Researcher: The target is an ArsR family transcriptional regulator from Spiroplasma: MEKKYIRFAEIFKTLGDPTRLKIINVICDCGCNKCAQNILDNLNISQPTLSYHMKMLEQVGLITSTKDKNSKIYNLNLETIAELKDFTSEIQMEKGILKCNNCNK

The starting antibody Fv is: VH: QVQLVQSGAEVKKPGASVKVSCKGSGYDFTAHYIHWVRQAPGQRLEWIGEINPIFLTTYYNQKFKGRVTLTVDISASTAYMELSSLRSEDTAVYYCAREIIITVSSYAMDVWGQGTLVTVSS VL: DVVMTQSPLSLPVTPGEPASISCRSSQSLVDSHGNNYLNWYLQKPGQSPQLLIYGASNRFSGVPDRFSGSGSGTDFTLKISRVEAEDVGVYYCMQDRFVQETFGQGTKVEIK

Predicted complex (target, then binder):
């Protein structure tokens, strides 16, 4: 089994949470890396709760972070997001899979 | 600074078990997979397995099926490898290594522990 | 399991000369998007392995530019443009496209 499927499965597990989906949406709408306060305000969550979600997003490569003195700056990992888009787009393609004669009986 | 520090050398008899620890520091322990790799004297590197410290999922080299168990203690930032039913051919240096994921298709073991010698002698 | 085969297994080199190490895999390590799942590690005498190259051709942070990786699919090459005394050790290629990651036999690079 290719490790790629393990990694995509972990990405989907991570995205299977409404708070983390909203976090990604807020980061995307801001167009900048200063979205942490907006995330806290829009989701009405604590700083420790935000930190937990950001760690999960970072582990699977959906975001990156850098330290700026006493704060973290978060960015979307657009390359990972493009890979996810390509993966899901390939699923919609109709390949010869539906020609299995044994599956229709 | 990012570090992985392993427990000290062990001498074991055949049939015993060994548990090697690997303590991470200088980074968020849960943000990275931990791999285990061994090297018998004069031999190539051999992958043992990996563990995801958030989801606790494990993948093992089939060669070790049923004899190896990977665990983590997140509160101690420590990974463990336990190998049971030891044989003389299990004599090796055992390494832990941290994985970085650059993208879904680009990852590598960027930080390695110092290694733990396990000697199995009758 | 994916079998990784390195050549040569022993490579004596005069300082300042180039070195070239070949790695061949029993299965393709390139995906449909052109990504190659091949890494190179160096194990210096008495030390743990260290990462040199990831994704076949990307130098890891802090690795000198005299190291370069190339190749795709089943055939890969690590080159050292001018070998230095500190480059002595065993070089391993490793595949991580498939579960049960596998290493090559190693290539021992020695001075003289």
């Amino acid at each position: 089994m290719e490790k790629k499927y393990i990694r995509f499965a972990e990405i989907f597990k991570t995205l299977g949470d409404p708070t983390r989906l909203k976090i990604i949406n807020v980061i995307c709408d801001c167009g900048c890396n200063k979205c942490a306060q907006n995330i806290l305000d829009n989701l009405n969550i604590s700083q420790p709760t935000l930190s937990y979600h950001m760690k999960m997003l970072e582990q699977v490569g959906l975001i990156t972070s850098t330290k700026d003195k006493n704060s973290k700056i978060y960015n979307l990992n657009l390359e990972t997001i493009a890979e996810l888009k390509d993966f899901t787009s390939e699923i919609q393609m109709e390949k010869g899979i539906l020609k299995c004669n044994n599956c229709n009986k | 600074q990012v570090q992985l520090v392993q427990s000290g050398a062990e001498v074991k008899k055949p049939g015993a078990s060994v548990k090697v620890s690997c303590k991470g520091s200088g980074y968020d322990f849960t943000a990275h997979y931990i791999h285990w790799v061994r090297q018998a004297p004069g031999q190539r590197l051999e992958w043992i397995g990996e563990i995801n410290p958030i989801f606790l999922t494990t993948y093992y080299n089939q060669k070790f099926k049923g004899r190896v168990t990977l665990t983590v203690d997140i509160s101690a930032s420590t990974a463990y490898m336990e190998l049971s039913s030891l044989r003389s051919e299990d004599t090796a240096v055992y390494y832990c290594a941290r994985e970085i994921i650059i993208t879904v298709s680009s990852y590598a073991m960027d930080v390695w522990g110092q290694g733990t010698l396990v000697t199995v002698s009758s | 399991d994916v079998v990784m085969t390195q050549s040569p297994l022993s490579l004596p080199v005069t300082p300042g000369e180039p070195a070239s190490i070949s790695c061949r895999s029993s299965q393709s390590l390139v995906d449909s998007h052109g990504n190659n799942y091949l890494n190179w590690y160096l194990q210096k005498p008495g030390q743990s392995p260290q990462l040199l190259i990831y994704g076949a051709s990307n130098r890891f942070s802090g690795v000198p530019d005299r190291f370069s990786g190339s190749g795709s699919g089943t055939d890969f090459t690590l080159k050292i443009s001018r070998v230095e005394a500190e480059d002595v050790g065993v070089y391993y290629c490793m595949q991580d496209r498939f579960v049960q990651e596998t290493f090559g036999q190693g290539t021992k690079v020695e001075i003289k």

Modeller: All structures and binding changes here are computed predictions, unconfirmed by measurement.

Researcher: Numbering each chain sequentially, with H: for heavy, L: for light and no prefix for the target, take H:Thr30 to Glu. True or false: it strengthens binding.

Modeller: True, predicted binding improves. The backbone hydrogen bond to Gln59 stays, while the longer, acidic side chain lies against Lys55 and forms a salt bridge, the likely source of the gain. Nearby, H:Asp28 pairs with Lys72 but approaches the like-charged Glu58. This variant becomes the parent, the design that further mutations build on.

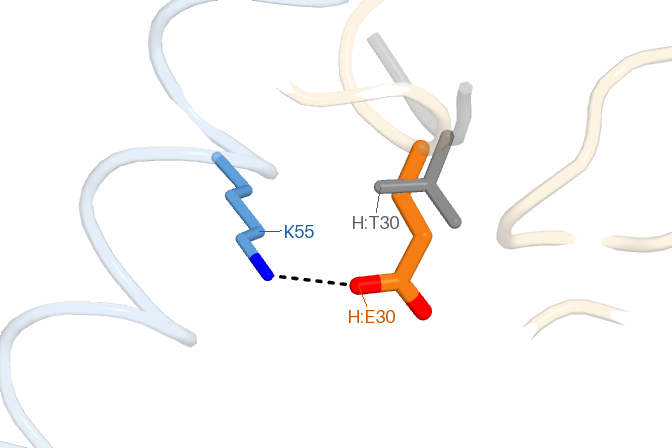
H:Thr30 to Glu beside Lys55, with the old side chain gray, the new one orange and target residues blue. Only one of the repeated predictions is pictured each time, with dashes for its possible hydrogen bonds; the description keeps to bonds found in a majority of the models.

Researcher: Is the binder improved by H:Ile54 to Leu with H:Thr103 to Ser?

Modeller: It appears not; predicted binding is about the same, so the parent stays. Leucine touches Met56 and Gln59 as isoleucine does. Serine keeps threonine's hydrogen bond to Glu83 and adds one to Glu79.

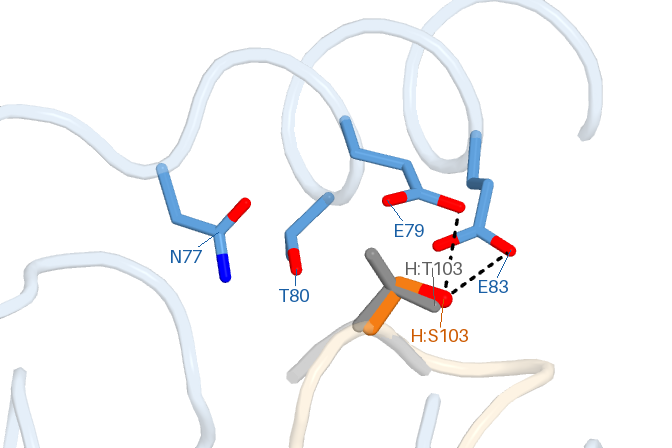
H:Thr103 to Ser with Asn77, Glu79, Thr80 and Glu83.

Researcher: Does H:Thr103 to Ser alone reduce affinity?

Modeller: No, predicted affinity increases, and this becomes the parent. The smaller CDR-H3 residue again bonds to both glutamates, and neighbouring H:Val104 settles against Glu83. That suggests H:Leu54 cancels the benefit in the previous step, though its contacts don't show why.

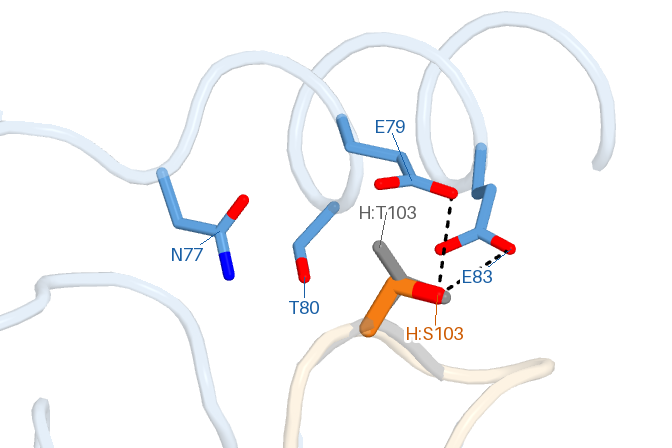
H:Thr103 to Ser among Asn77, Glu79, Thr80 and Glu83.

Researcher: Are H:Ala31 to Val and H:Tyr107 to Leu tolerated together?

Modeller: Yes, and computed affinity even improves, so both carry forward. Valine extends alanine's contact with Glu58 to Lys55. Leucine rests against Lys3, which tyrosine only grazes, and H:Glu99 gains a salt bridge to that lysine, although H:Tyr33 leaves Gln59. Either mutation could help by covering a lysine's hydrocarbon stem.

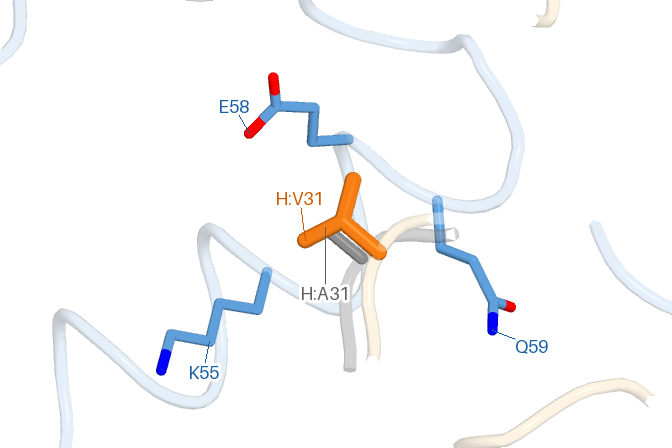
H:Ala31 to Val with Lys55, Glu58 and Gln59.

Researcher: True or false: H:Glu30 to Gln with H:Val104 to Phe strengthens binding.

Modeller: False; predicted binding gets far weaker, and both are dropped. Neutral glutamine loses the Lys55 salt bridge, which passes to H:Asp28. Phenylalanine stays against Phe8 and Glu83 but trades Lys4 for Arg7, Ile11 and Thr80, and H:Ile102 loses its backbone bond to Asn77. The missing charge, a ring that displaces the loop, or both could be responsible.

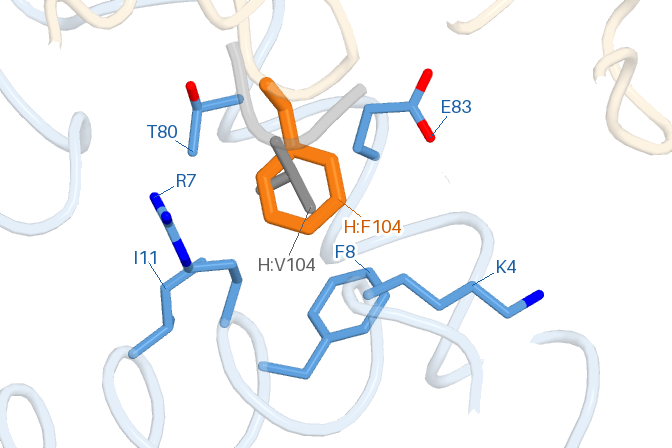
H:Val104 to Phe with Lys4, Arg7, Phe8, Ile11, Thr80 and Glu83.

Researcher: Is the binder improved by L:Ser32 to His?

Modeller: It appears not; modelled binding hardly changes, and serine stays. Histidine reaches Glu90 and hydrogen-bonds to it, where serine barely makes contact. The new bond may only repay the cost of displacing water.

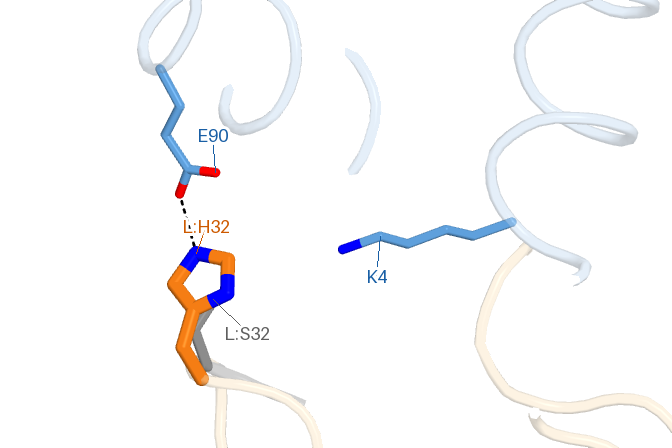
L:Ser32 to His with Lys4 and Glu90.

Researcher: Does H:Ser106 to Lys with L:Arg97 to Tyr reduce affinity?

Modeller: No, predicted affinity rises, making this the parent. Serine has no lasting target contact, whereas lysine forms a salt bridge with Glu79. Tyrosine replaces arginine's salt bridge to Glu2 with packing and keeps the backbone bond to Lys3. Elsewhere, L:Ser32 bonds to Glu90 and L:Val99 meets Ile6, while H:Glu99 loses Lys3. A positive charge suits the acidic helix around Glu79, but this step cannot separate the mutations.

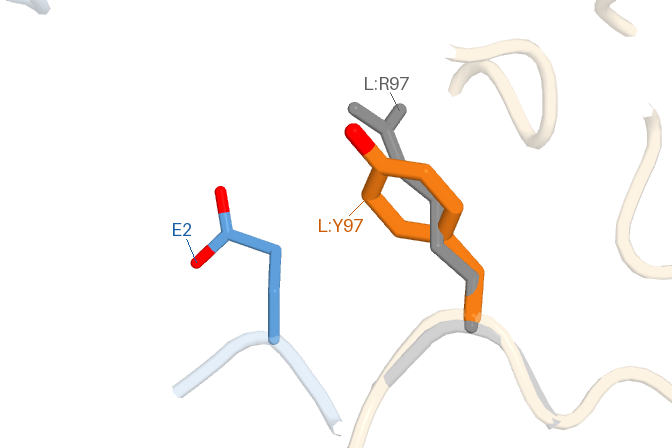
L:Arg97 to Tyr beside Glu2.

Researcher: Are H:Ile102 to Thr and L:Val99 to Lys tolerated without loss of affinity?

Modeller: No, the predicted loss is large, so neither is kept. Their backbone bonds, to Asn77 and Met1 respectively, survive. Lysine still touches Ile6 but loses valine's packing against Met1, and H:Ile101 shifts from Val60 to Glu58. Both mutations make a hydrophobic side chain polar, and either could spoil the fit.

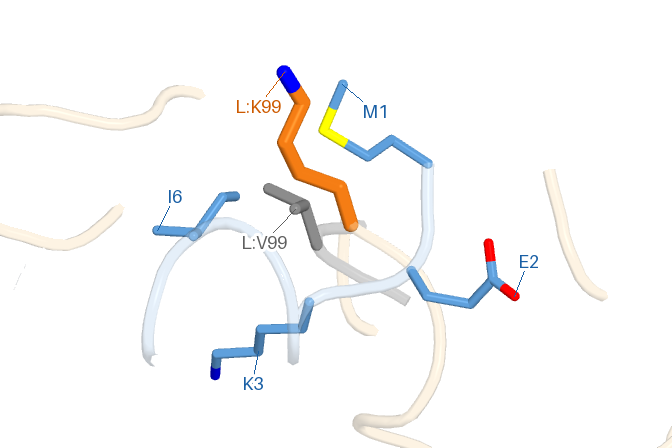
L:Val99 to Lys with Met1, Glu2, Lys3 and Ile6.

Researcher: True or false: L:Asp96 to Asn strengthens binding.

Modeller: False; predicted binding is essentially unchanged, and the parent stands. Both residues only brush Lys3, so this charge seems to contribute little.

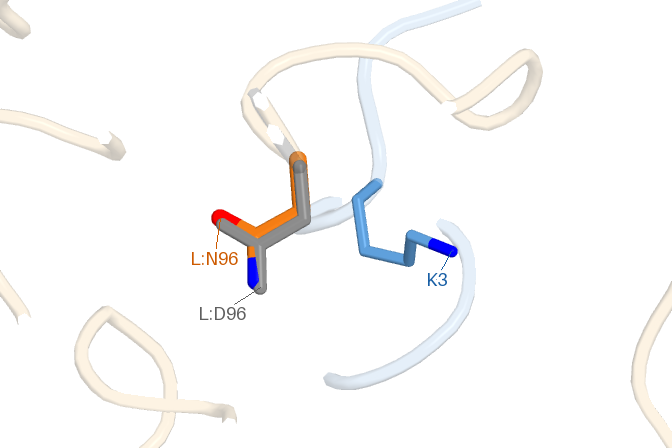
L:Asp96 to Asn near Lys3.

Researcher: Is the binder improved by H:Tyr33 to Phe?

Modeller: It appears not; computed binding stays level, and tyrosine remains. Removing the hydroxyl costs the hydrogen bonds to Arg7 and Glu10, but the ring now lies against Glu10 and Gln59 as well as Arg7, which may compensate.

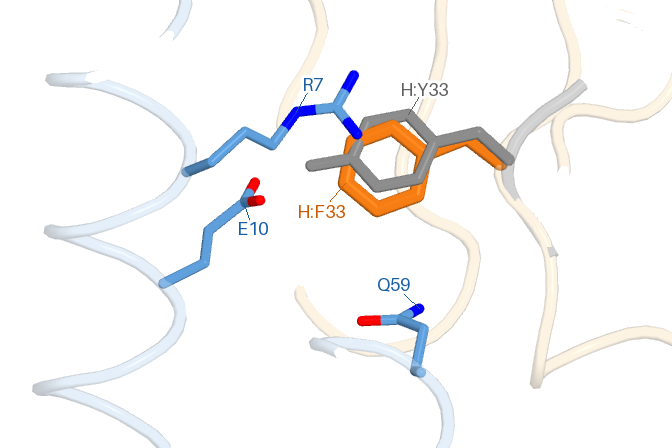
H:Tyr33 to Phe with Arg7, Glu10 and Gln59.

Researcher: Does H:Ile101 to Trp reduce affinity?

Modeller: No, predicted affinity seems steady. Isoleucine touches Val60; tryptophan also reaches Arg7, Ile11 and Gly61 and hydrogen-bonds to Thr80. The contacts don't explain why that brings no gain. The parent keeps isoleucine.

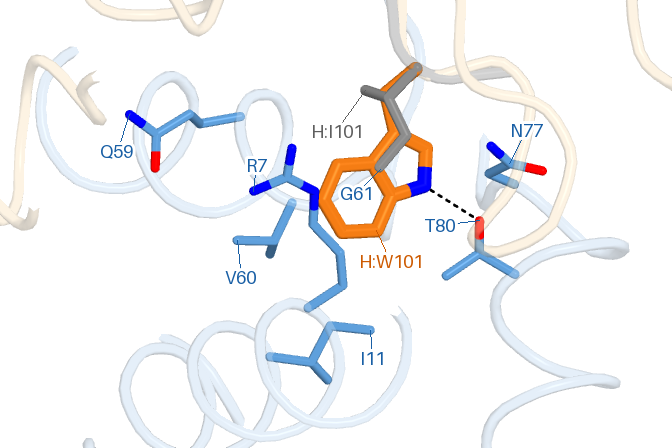
H:Ile101 to Trp with Arg7, Ile11, Val60, Gly61 and Thr80.

Researcher: Is H:Ser103 to His with L:Phe98 to Trp tolerated?

Modeller: No, modelled affinity falls sharply, and both are discarded. Histidine still bonds to Glu79 and Glu83 and also presses against Thr80 and Glu83, but H:Lys106 loses its Glu79 salt bridge and H:Val104 leaves Lys4. Tryptophan adds Met1 to phenylalanine's contact with Glu2. Crowding in CDR-H3 would fit serine's advantage over threonine, though tryptophan may share the blame.

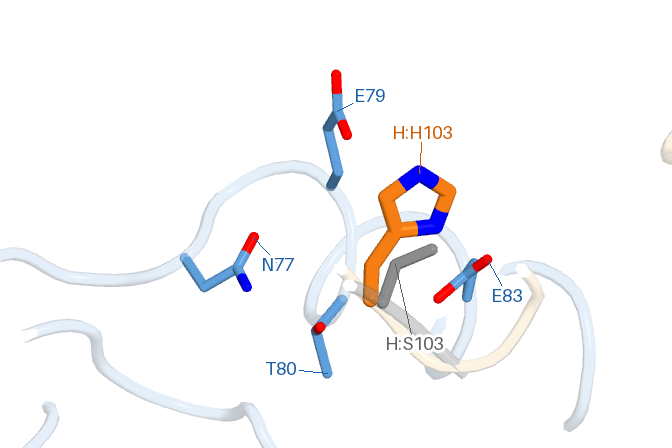
H:Ser103 to His with Asn77, Glu79, Thr80 and Glu83.

Researcher: True or false: H:Val104 to Ile strengthens binding.

Modeller: False; expected binding is much the same, so valine stays. Isoleucine retains Lys4, Phe8 and the backbone bond to Glu83, while exchanging packing against Glu83 for Arg7, Ile11 and Thr80. There seems to be room for slightly more bulk, but no reward.

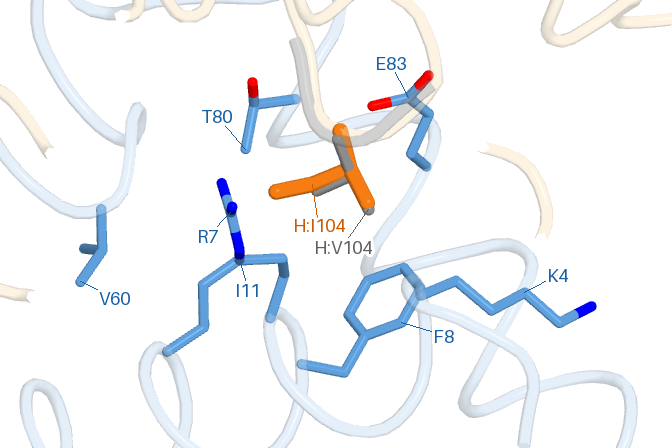
H:Val104 to Ile with Lys4, Arg7, Phe8, Ile11, Thr80 and Glu83.

Researcher: Is the binder improved by H:Phe55 to Arg with L:Ser32 to Ile?

Modeller: It appears not; the prediction barely moves, and neither is kept. Phenylalanine lies against Glu10, Lys13 and Met56. Arginine leaves Met56, forms a salt bridge with Glu10 and bonds to Thr14, but approaches the positive Arg20. Isoleucine swaps serine's hydrogen bond to Glu90 for packing, and H:Val104 loses Lys4. Gains and losses may cancel.

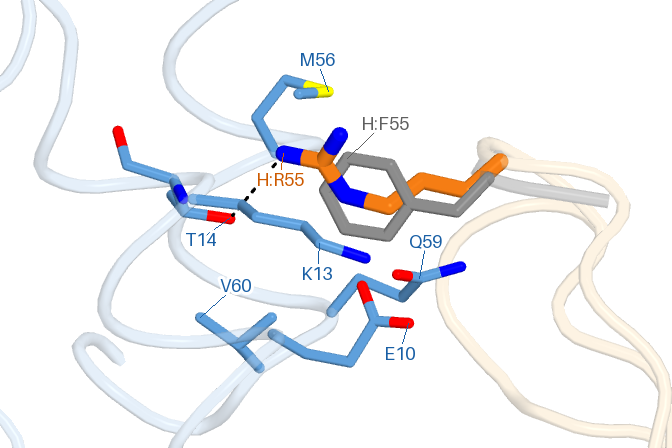
H:Phe55 to Arg with Glu10, Lys13, Thr14 and Met56.

Researcher: Does L:Phe98 to Tyr reduce affinity?

Modeller: No, computed affinity holds steady, and the parent is unchanged. Either ring rests against Glu2, and the added hydroxyl finds no bonding partner on the target.

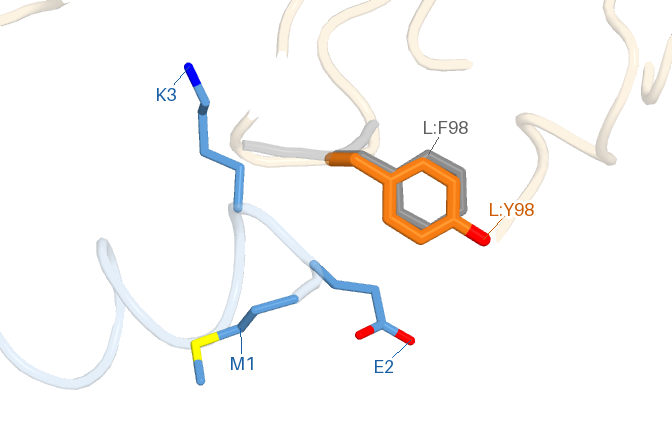
L:Phe98 to Tyr with Met1, Glu2 and Lys3.

Researcher: Are H:Ile54 to His and H:Tyr59 to Val tolerated?

Modeller: Yes, with predicted affinity about unchanged, so the parent stays. Histidine takes over isoleucine's contacts with Met56 and Gln59, while the shorter valine nearly loses tyrosine's contact with Ile6. H:Asp28 moves from Lys72 to Lys55, escaping Glu58, and H:Glu30 loses its backbone bond to Gln59. Reduced repulsion may offset the losses.

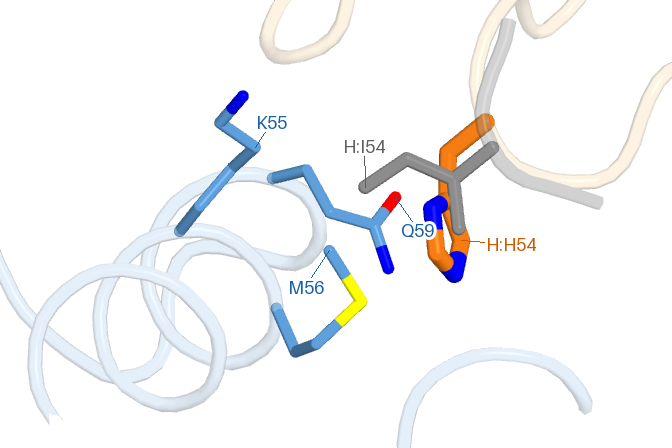
H:Ile54 to His with Lys55, Met56 and Gln59.

Researcher: True or false: L:His33 to Tyr strengthens binding.

Modeller: False; modelled binding is essentially the same, and histidine remains. Both touch Asp86 and hydrogen-bond to Glu90. Tyrosine adds a bond to the Asp86 backbone and packing against Glu90, which apparently offer little beyond what histidine provides.

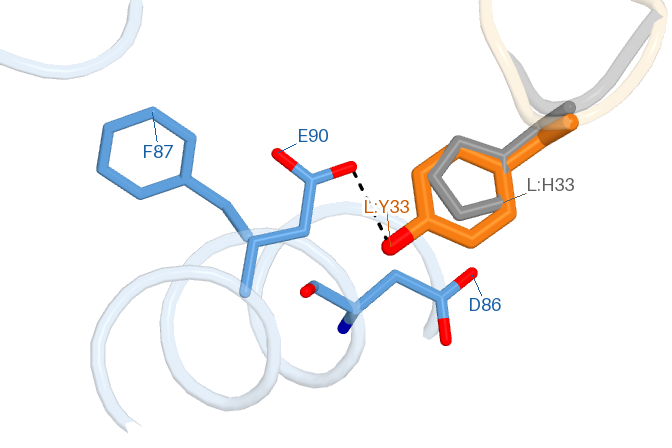
L:His33 to Tyr with Asp86, Phe87 and Glu90.

Researcher: Is the binder improved by combining H:Ile101 to Trp and L:Asp96 to Asn?

Modeller: It appears not; predicted binding stays level, as with each alone, and neither carries forward. Tryptophan again spreads beyond Val60 and bonds to Thr80, while asparagine remains at the fringe of Lys3.

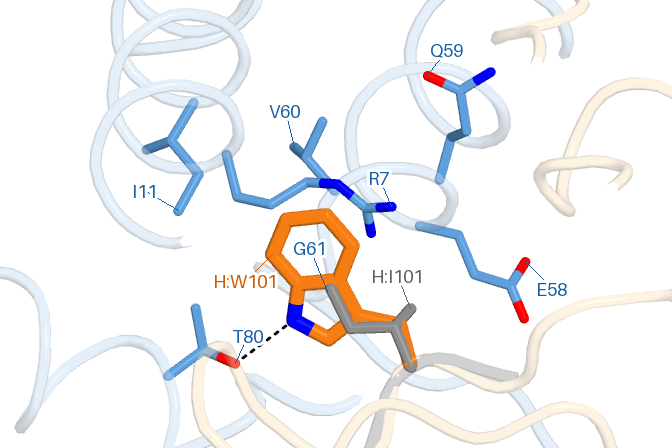
H:Ile101 to Trp among Arg7, Ile11, Glu58, Gln59, Val60, Gly61 and Thr80.

Researcher: Which variant ranks highest overall?

Modeller: The one carrying H:Glu30, H:Val31, H:Ser103, H:Lys106, H:Leu107 and L:Tyr97. It has a confidently modelled interface and is predicted to bind far better than the start: VH: QVQLVQSGAEVKKPGASVKVSCKGSGYDFEVHYIHWVRQAPGQRLEWIGEINPIFLTTYYNQKFKGRVTLTVDISASTAYMELSSLRSEDTAVYYCAREIIISVSKLAMDVWGQGTLVTVSS VL: DVVMTQSPLSLPVTPGEPASISCRSSQSLVDSHGNNYLNWYLQKPGQSPQLLIYGASNRFSGVPDRFSGSGSGTDFTLKISRVEAEDVGVYYCMQDYFVQETFGQGTKVEIK

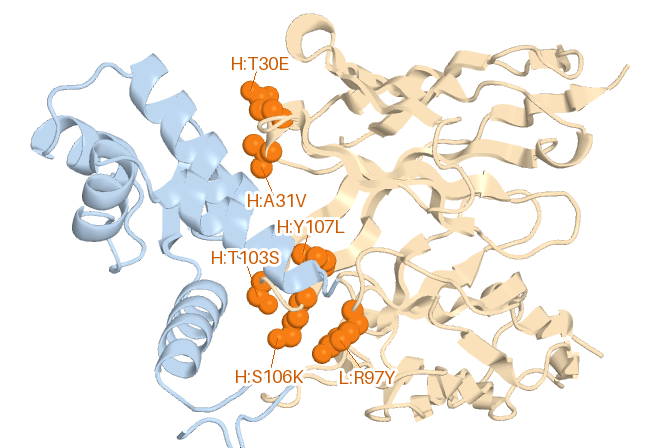
The final complex, with the target pale blue, the binder pale orange and side chains that differ from the start as orange spheres.

Researcher: What does this target want from a binder?

Modeller: The predictions favor matching its charged patches. The basic Lys3 and Arg7 are met by the acidic group of H:Glu50, H:Glu99 and L:Glu101, and Lys55 by H:Glu30. The acidic Glu79 and Glu83 take small hydrogen-bond donors, H:Ser103 and H:Ser105, with H:Lys106 alongside. Only H:Glu30 and H:Ser103 show a benefit as single mutations.

They also favor aliphatic side chains at H:Val31, H:Val104, H:Leu107 and L:Val99, and the L:Tyr97 ring against Glu2, though that evidence comes mostly from paired mutations. Backbone bonds from CDR-L3 to Met1 and Lys3, and from CDR-H3 to Asn77 and Glu83, appear to hold those loops in place, while H:Asn52 links Glu10 and Gln59.

The combinations to avoid are those with large predicted losses: H:Gln30 with H:Phe104, H:Thr102 with L:Lys99, and H:His103 with L:Trp98. They suggest caution about crowding CDR-H3, removing a paired charge or making hydrophobic positions polar. Extra contact alone, as with H:Trp101, H:Ile104 or L:Tyr33, brings no predicted gain.